# Nanobody substitutions against a DUF982 protein

The target was a DUF982 domain-containing protein, and the sequence used may represent just one domain of it. The site was a largely helical surface with a few adjoining loop residues.

Target sequence: MLINRTEPCHHASWMKPVAIHLPLCVAVEIYSPLVALDMLMYRWPEEHGPEYEEARRNCLNAIAGKCDIEIARESFLVASSHAHILNVH

Starting nanobody (VHH): ELQLVESGGGLVQAGGSLTVSCAASGFTFDDYLMHWSRQAPGKERELVATISSRGITNYADTVKGRFTISRDNAKNTLYLQMNSLKPEDTAMYYCARVDLDDSGYEYWGQGTQVTVSG

Here is the predicted structure of the unmutated complex.
Amino acid sequence: MLINRTEPCHHASWMKPVAIHLPLCVAVEIYSPLVALDMLMYRWPEEHGPEYEEARRNCLNAIAGKCDIEIARESFLVASSHAHILNVH
Amino acid sequence: ELQLVESGGGLVQAGGSLTVSCAASGFTFDDYLMHWSRQAPGKERELVATISSRGITNYADTVKGRFTISRDNAKNTLYLQMNSLKPEDTAMYYCARVDLDDSGYEYWGQGTQVTVSG
Repeated sequence: MLINRTEPCHHASWMKPVAIHLPLCVAVEIYSPLVALDMLMYRWPEEHGPEYEEARRNCLNAIAGKCDIEIARESFLVASSHAHILNVH
Repeated sequence: ELQLVESGGGLVQAGGSLTVSCAASGFTFDDYLMHWSRQAPGKERELVATISSRGITNYADTVKGRFTISRDNAKNTLYLQMNSLKPEDTAMYYCARVDLDDSGYEYWGQGTQVTVSG
């Protein structure tokens, strides 16, 4: 177990961020399932398809310790792509 | 029947501390992920902290190291201990229950106001 608390712990942050741009916001880099969940819950475009629902479920489960945070990253990336907010640059 | 009642908000000086509480009733408190969210005037609601049924916690970067979420399952109560408060922490603070088995459906309390002057 890491004891150093000066930076986000390895288990709390994704190894690679997902970069998105929201309709009413500047581009942001998302490093964790908590921040991803905040985006999904409060800031997402109105159309919520199956990729959105899977990302929301996986981020919640990762926060609850029920799945690997990298699974949440993968589904958030897919949801972001389908919502046309993924930053491809 | 199902109720989440926040309390403990108030006016506090910058650098000060405050604890807000959420009393839960009408459901099996132990089984649910709980969170605090907040909404400042003119801003969108944001997640502050989560705590799972097993006690796993997560914090927004803006509060990490200053805020502590906890739960007392014997008293059906959720807590948020807020230290080193800043004017930008001024917001209405909401307690929420998340049903992981029902697509993460959320039930919300009415909120308690925290105002940080300084």

All structures and binding effects described here came from computation, not measurement.

In the starting model, framework residues Ser37, Glu44, Arg45, Leu47 and Trp108 met the target between its Leu37 and Arg43. CDR1 and CDR2 covered target Ile63 and Ala64, while CDR3 reached target Arg56, Leu60 and Lys66. Each variant was built on and compared with the template, the best design up to that point. Residues belong to the nanobody unless marked as the target's.

## The CDRs along the target's helices

The predicted affinity of His35Tyr/Ile56Thr/Leu100Trp/Gly104Arg was far below the template's. Leu100 had rested on target Leu60 and Lys66, and Gly104 had made a backbone hydrogen bond to target Arg56. Added bulk or repulsion between arginines may have interfered, but the variant could not be placed reliably.

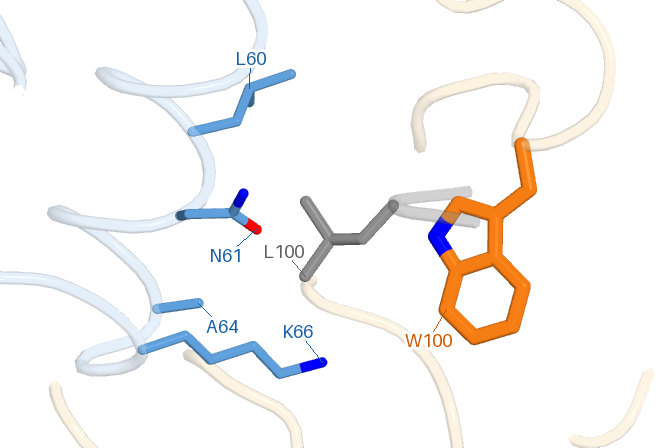
Leu100Trp overlaid on the template's pose near target Leu60 and Lys66, with the old side chain gray, the new one orange and target residues blue. Only one of the repeated predictions is pictured each time, with dashes for its possible hydrogen bonds; only those that persist from model to model count as bonds in the text.

Against the template, Leu33Phe/Ile56Leu/Asn58Arg/Ser103Thr was predicted to be a far poorer binder. Leu33 and Asn58 had both lain against target Ile63, with Asn58 also hydrogen-bonding to its backbone. Phenylalanine and arginine might have crowded this patch, though the new geometry was uncertain.

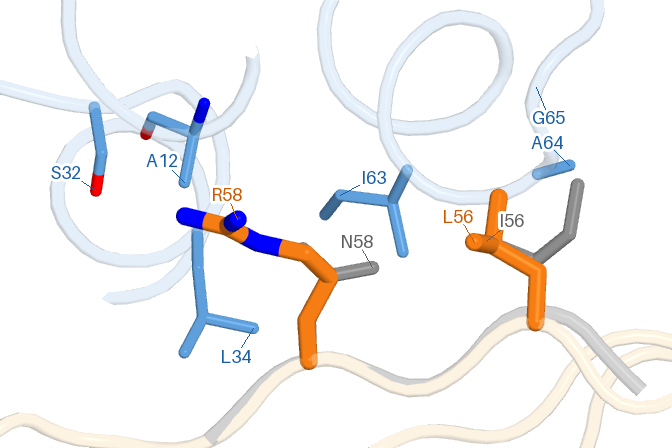
Asn58Arg and Ile56Leu overlaid on the template's pose, near target Leu34, Ile63 and Ala64.

Looked at Ser52Asn/Ile56Met/Gly104Asn. Predicted call: reduced binding. The small Ser52 had fitted against target Ala64, where asparagine would need more room. No dependable complex emerged to test that explanation.

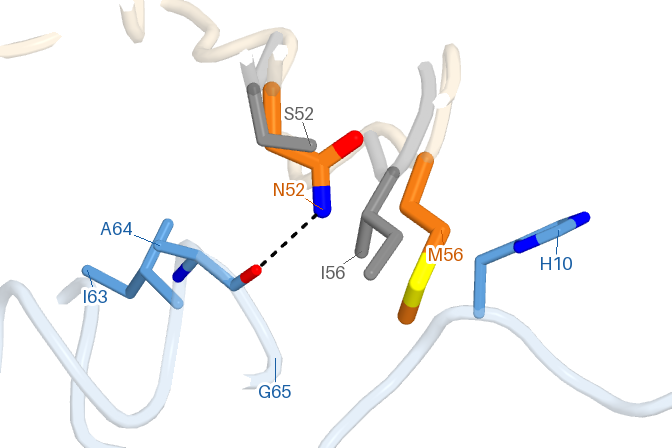
Ile56Met and Ser52Asn beside target Ile63, Ala64 and Gly65.

I scored Asn58Ala/Gly104Met/Tyr105Asp a predicted loss for binding. Ala58 still touched target Leu34 but gave up asparagine's packing and hydrogen bond with target Ile63. Met104 kept the backbone bond and laid its flexible side chain along target Arg56, Arg57 and Leu60. Asp105 found no lasting partner, and Ser103 lost its backbone bond to target Arg56. The losses apparently outweighed the new packing.

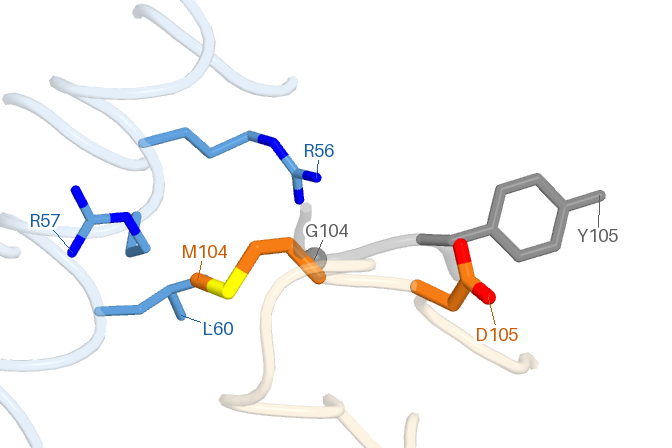
Gly104Met and Tyr105Asp with target Arg56, Arg57 and Leu60.

In the Leu33Ile/Ile56Tyr/Tyr105Arg variant, modelled recognition of the target was far poorer, with no trustworthy binding mode. Isoleucine's branch near the backbone may have suited target Ile63 and Ala64 less well than leucine's shape. Arg105 also put positive charge where tyrosine had grazed target Arg56.

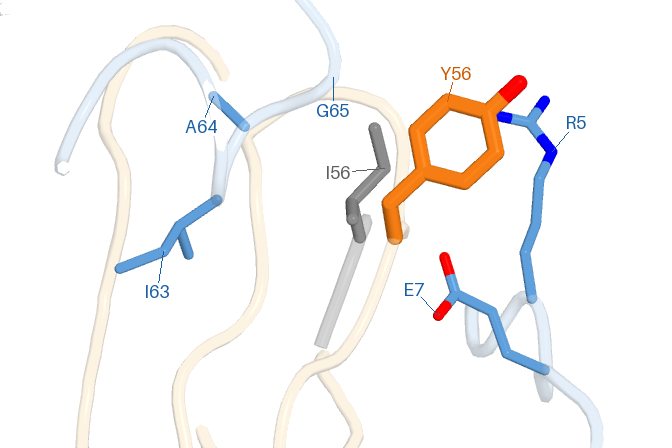
Ile56Tyr with target Arg5, Glu7 and Ile63 to Gly65.

The affinity of Asn58Ala/Asp102Pro/Gly104Met/Tyr105Asp was estimated to be lower than the template's. This repeated an earlier combination with a proline replacing Asp102, which had made no persistent contact. The variant's placement was unresolved, so contacts could not explain the result.

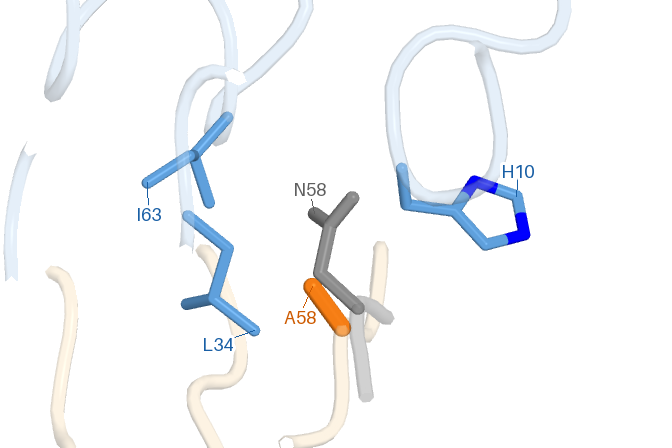
Asn58Ala near target His10, Leu34 and Ile63.

Asn58Ile/Leu100Ile/Gly104Arg was predicted to leave the nanobody a much poorer binder. Isoleucine could not supply a side-chain hydrogen bond to target Ile63, and arginine again replaced the glycine beside target Arg56. Without a convincing complex, both remained only suspects.

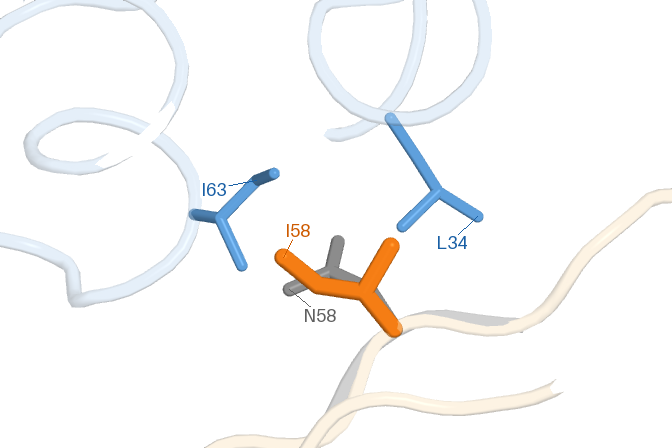
Asn58Ile overlaid on the template's pose, beside target Leu34 and Ile63.

## CDR2 and the contacts around target Arg56

Looked at Arg54Thr/Thr57Ile/Ser103Asp. Predicted call: enhanced binding. Asp103 kept serine's backbone bond to target Arg56 and added a salt bridge to it, despite lying near the like-charged target Glu53. At previously unengaged positions, Thr54 brushed target Arg5 and Ala64, and Ile57 brushed target Thr6 and His10. Hydrogen bonds from Ser37 to target Tyr42 and from Gly104 to target Arg56 disappeared. The charge pair plausibly helped, although its effect was not isolated. This variant became the template.

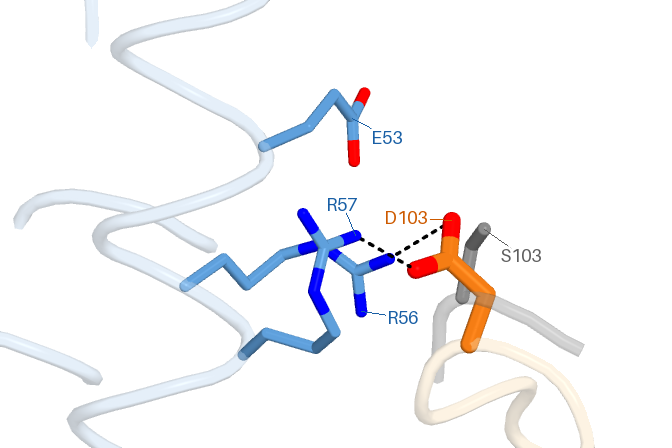
Ser103Asp with target Glu53, Arg56 and Arg57.

I called Asn58Ala/Gly104Met/Tyr105Asn roughly neutral for predicted binding. Met104 packed against target Arg57 and Leu60 and restored the backbone bond to target Arg56, while Ser37 regained its bond to target Tyr42. However, Ala58 and Leu33 both lost target Ile63, and Asp103 lost its salt bridge. Position 105 stayed unengaged. Gains and losses seemed to cancel, and the template stood.

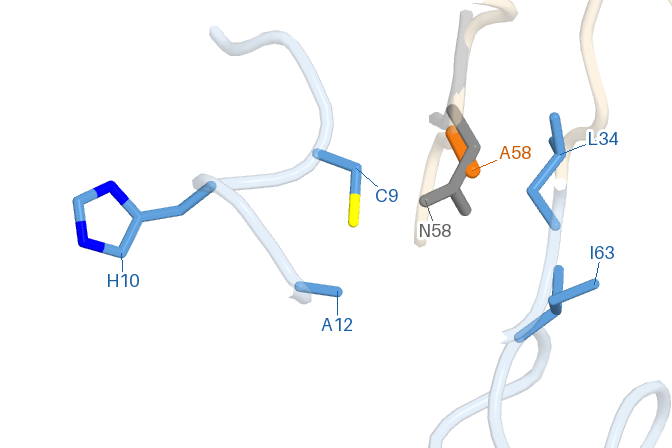
Asn58Ala with target His10, Ala12, Leu34 and Ile63.

In the Ile57Thr/Asn58Asp/Asp103Ser/Gly104Met variant, computed recognition was poorer. Ser103 held neither of aspartate's links to target Arg56, and Asp58 kept target Leu34 but let go of target Ile63. Met104's packing on target Arg56 and Arg57 apparently did not compensate, nor did new hydrogen bonds from Ser37 and Glu106 to target Tyr42.

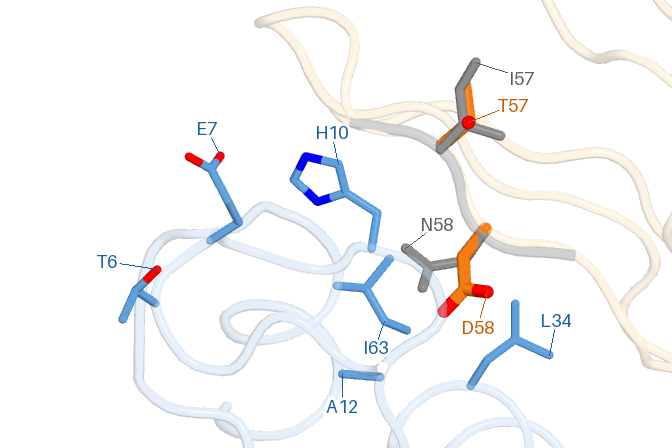
Asn58Asp and Ile57Thr near target His10, Leu34 and Ile63.

## The patch around target Ile63 and Ala64

The estimated affinity of Ser52Gln/Ser53Asn/Gly55Trp/Leu100Trp fell below the template's. Gln52 stayed on target Ala64, Trp55 reached target Thr6 and Glu7, and Trp100 added target Ala64 to leucine's contacts. Ile56 also settled against target Ala64 and Gly65, but the Asp103 salt bridge broke. Broader packing may have come at the expense of CDR3's fit.

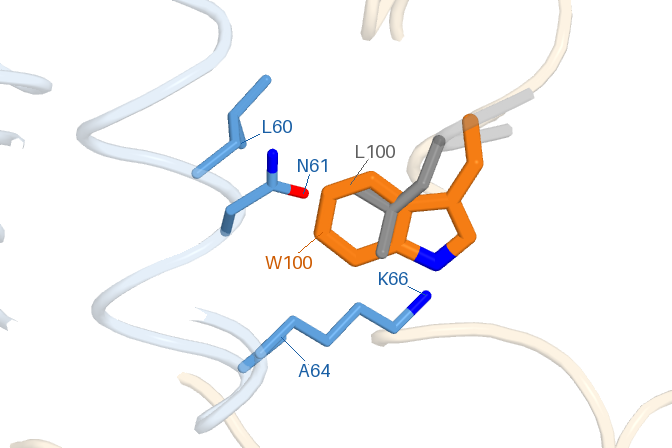
Leu100Trp among target Leu60, Asn61, Ala64 and Lys66.

Against the template, Leu33Gly/Ile56Met/Ile57Pro was expected to bind far more weakly. Glycine removed the side chain that had covered target Ile63 and Ala64, and proline may have distorted CDR2. The model was too uncertain to show either consequence at the interface.

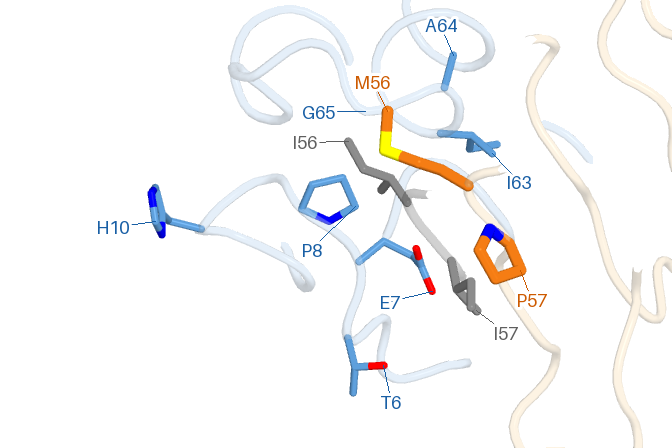
Ile56Met and Ile57Pro near target Thr6, His10, Ile63 and Ala64.

Looked at His35Trp/Asn58Ile/Val98Leu/Gly104Glu. Predicted call: greatly reduced binding. His35 had skimmed target Tyr42 and Val98 had sat against target Leu60, so larger side chains may not have fitted. Glutamate could in principle pair with target Arg56, but no reliable arrangement was found.

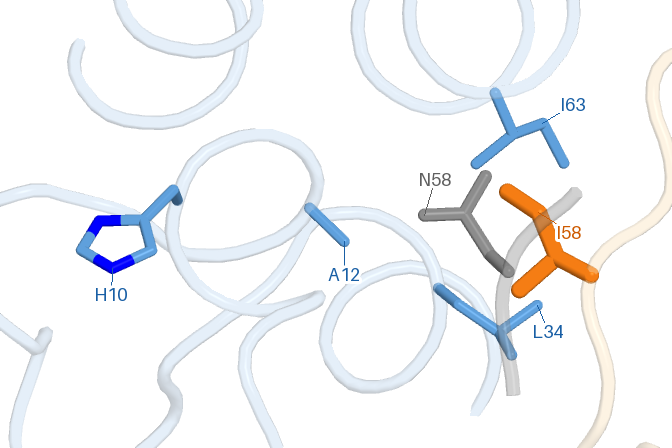
Asn58Ile near target His10, Leu34 and Ile63.

## CDR3 and its neighbours across the site

I called Phe29Ser/Asn58Ala/Asp102Pro/Gly104Met a large predicted win for binding. The nanobody shifted on the target. Pro102 made a backbone hydrogen bond to target Arg57, where aspartate had had no steady partner. Met104 bonded through the backbone to target Arg56 and covered target Arg57 and Leu60. Ala58 retained only target Leu34, and position 29 remained outside the interface.

Elsewhere, Asp31 gained a salt bridge to target Lys66 as Leu100 left that residue, Ser37 re-engaged target Tyr42, and Asp103 lost both its backbone bond to target Arg56 and its unfavorable closeness to target Glu53. Proline may have stiffened CDR3 in a useful shape. Context evidently mattered, though, since Ala58, Pro102 and Met104 had fared poorly alongside Asp105 on the starting design. All four substitutions entered the template.

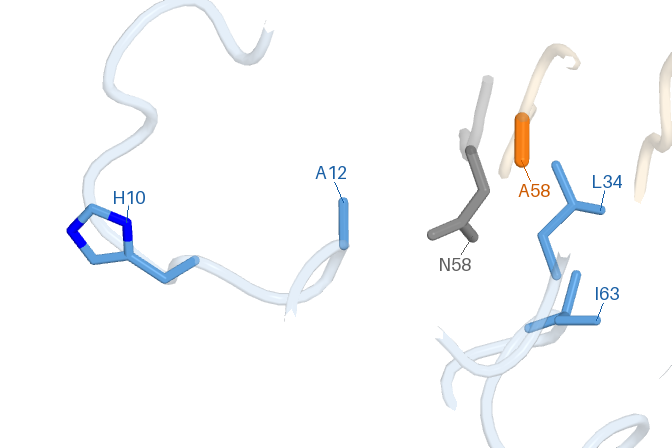
Asn58Ala beside target His10, Ala12, Leu34 and Ile63.

In the Ser29Phe/Pro102Asp/Asp103Ser variant, predicted recognition was far poorer, and no well-defined complex formed. These reversions removed the proline that had bonded to target Arg57 and the aspartate lightly touching target Arg56. Ala58 and Met104 remained, suggesting that they could not sustain the gain alone.

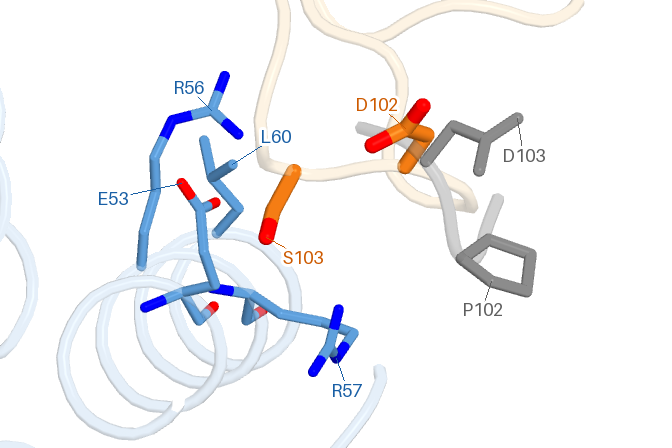
Asp103Ser and Pro102Asp overlaid on the template's pose, near target Glu53, Arg56 and Arg57.

The affinity of Leu33Val/Ile56Trp/Pro102Gly was estimated to be lower than the template's. Val33 met target Leu60 instead of target Ile63 and Ala64, while Trp56 leaned on target Ala64 and Gly65. Gly102 lost the bond to target Arg57, and Val98 and Leu100 both left target Leu60, consistent with a looser CDR3.

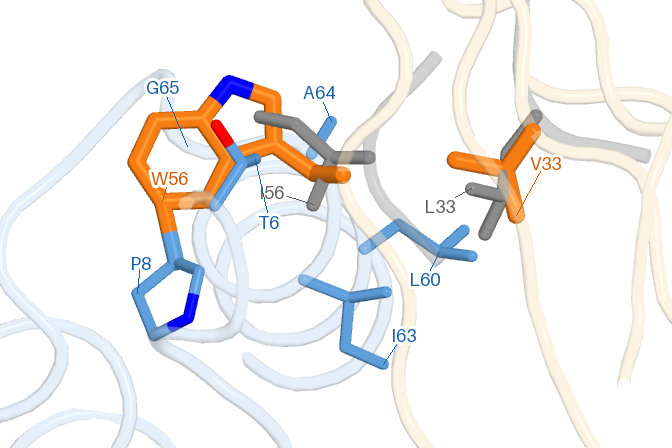
Ile56Trp and Leu33Val near target Leu60, Ile63, Ala64 and Gly65.

## The whole interface

The best design was Phe29Ser/Arg54Thr/Thr57Ile/Asn58Ala/Asp102Pro/Ser103Asp/Gly104Met. Its interface was modelled with confidence, and it was predicted to bind far better than the starting nanobody.

Final sequence: ELQLVESGGGLVQAGGSLTVSCAASGFTSDDYLMHWSRQAPGKERELVATISSTGIIAYADTVKGRFTISRDNAKNTLYLQMNSLKPEDTAMYYCARVDLDPDMYEYWGQGTQVTVSG

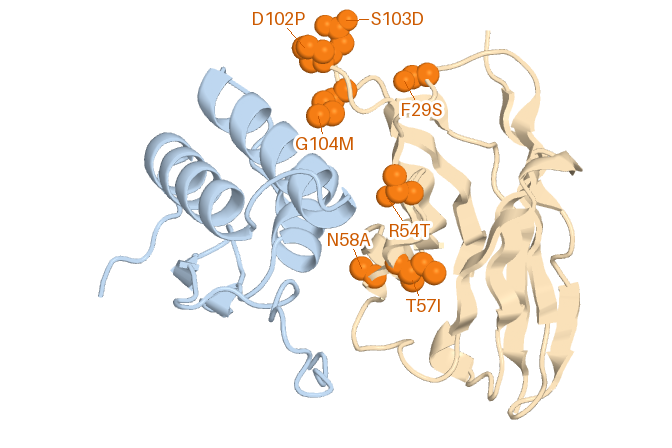
The final complex, with the target pale blue, the nanobody pale orange and side chains that differ from the start as orange spheres.

The predictions favored moderately sized hydrophobic residues over the target's nonpolar patch: Leu33 on target Ile63 and Ala64, and Val98 and Leu100 on target Leu60. Small side chains bordered them, with Ser52 at target Ala64 and Ala58 at target Leu34. Along target Arg56 and Arg57, the preferred combination was a rigid Pro102, an acidic Asp103 and a flexible, nonpolar Met104, accompanied by Ser29 away from the interface.

In the final model, acidic residues answered the target's positive charges: Asp31, Glu44 and Glu106 paired with target Lys66, Arg43 and Arg56, respectively. Ser37, Arg45, Leu47 and Trp108 surrounded target Tyr42. None of these positions was varied, so their value was inferred from contacts alone.

The predictions disfavored variants that replaced Leu33, Ile56 or Leu100, enlarged His35 or Ser52, or put arginine near target Arg56. Because substitutions always came in groups, these preferences apply most safely to combinations, and added packing was no guarantee of better predicted binding.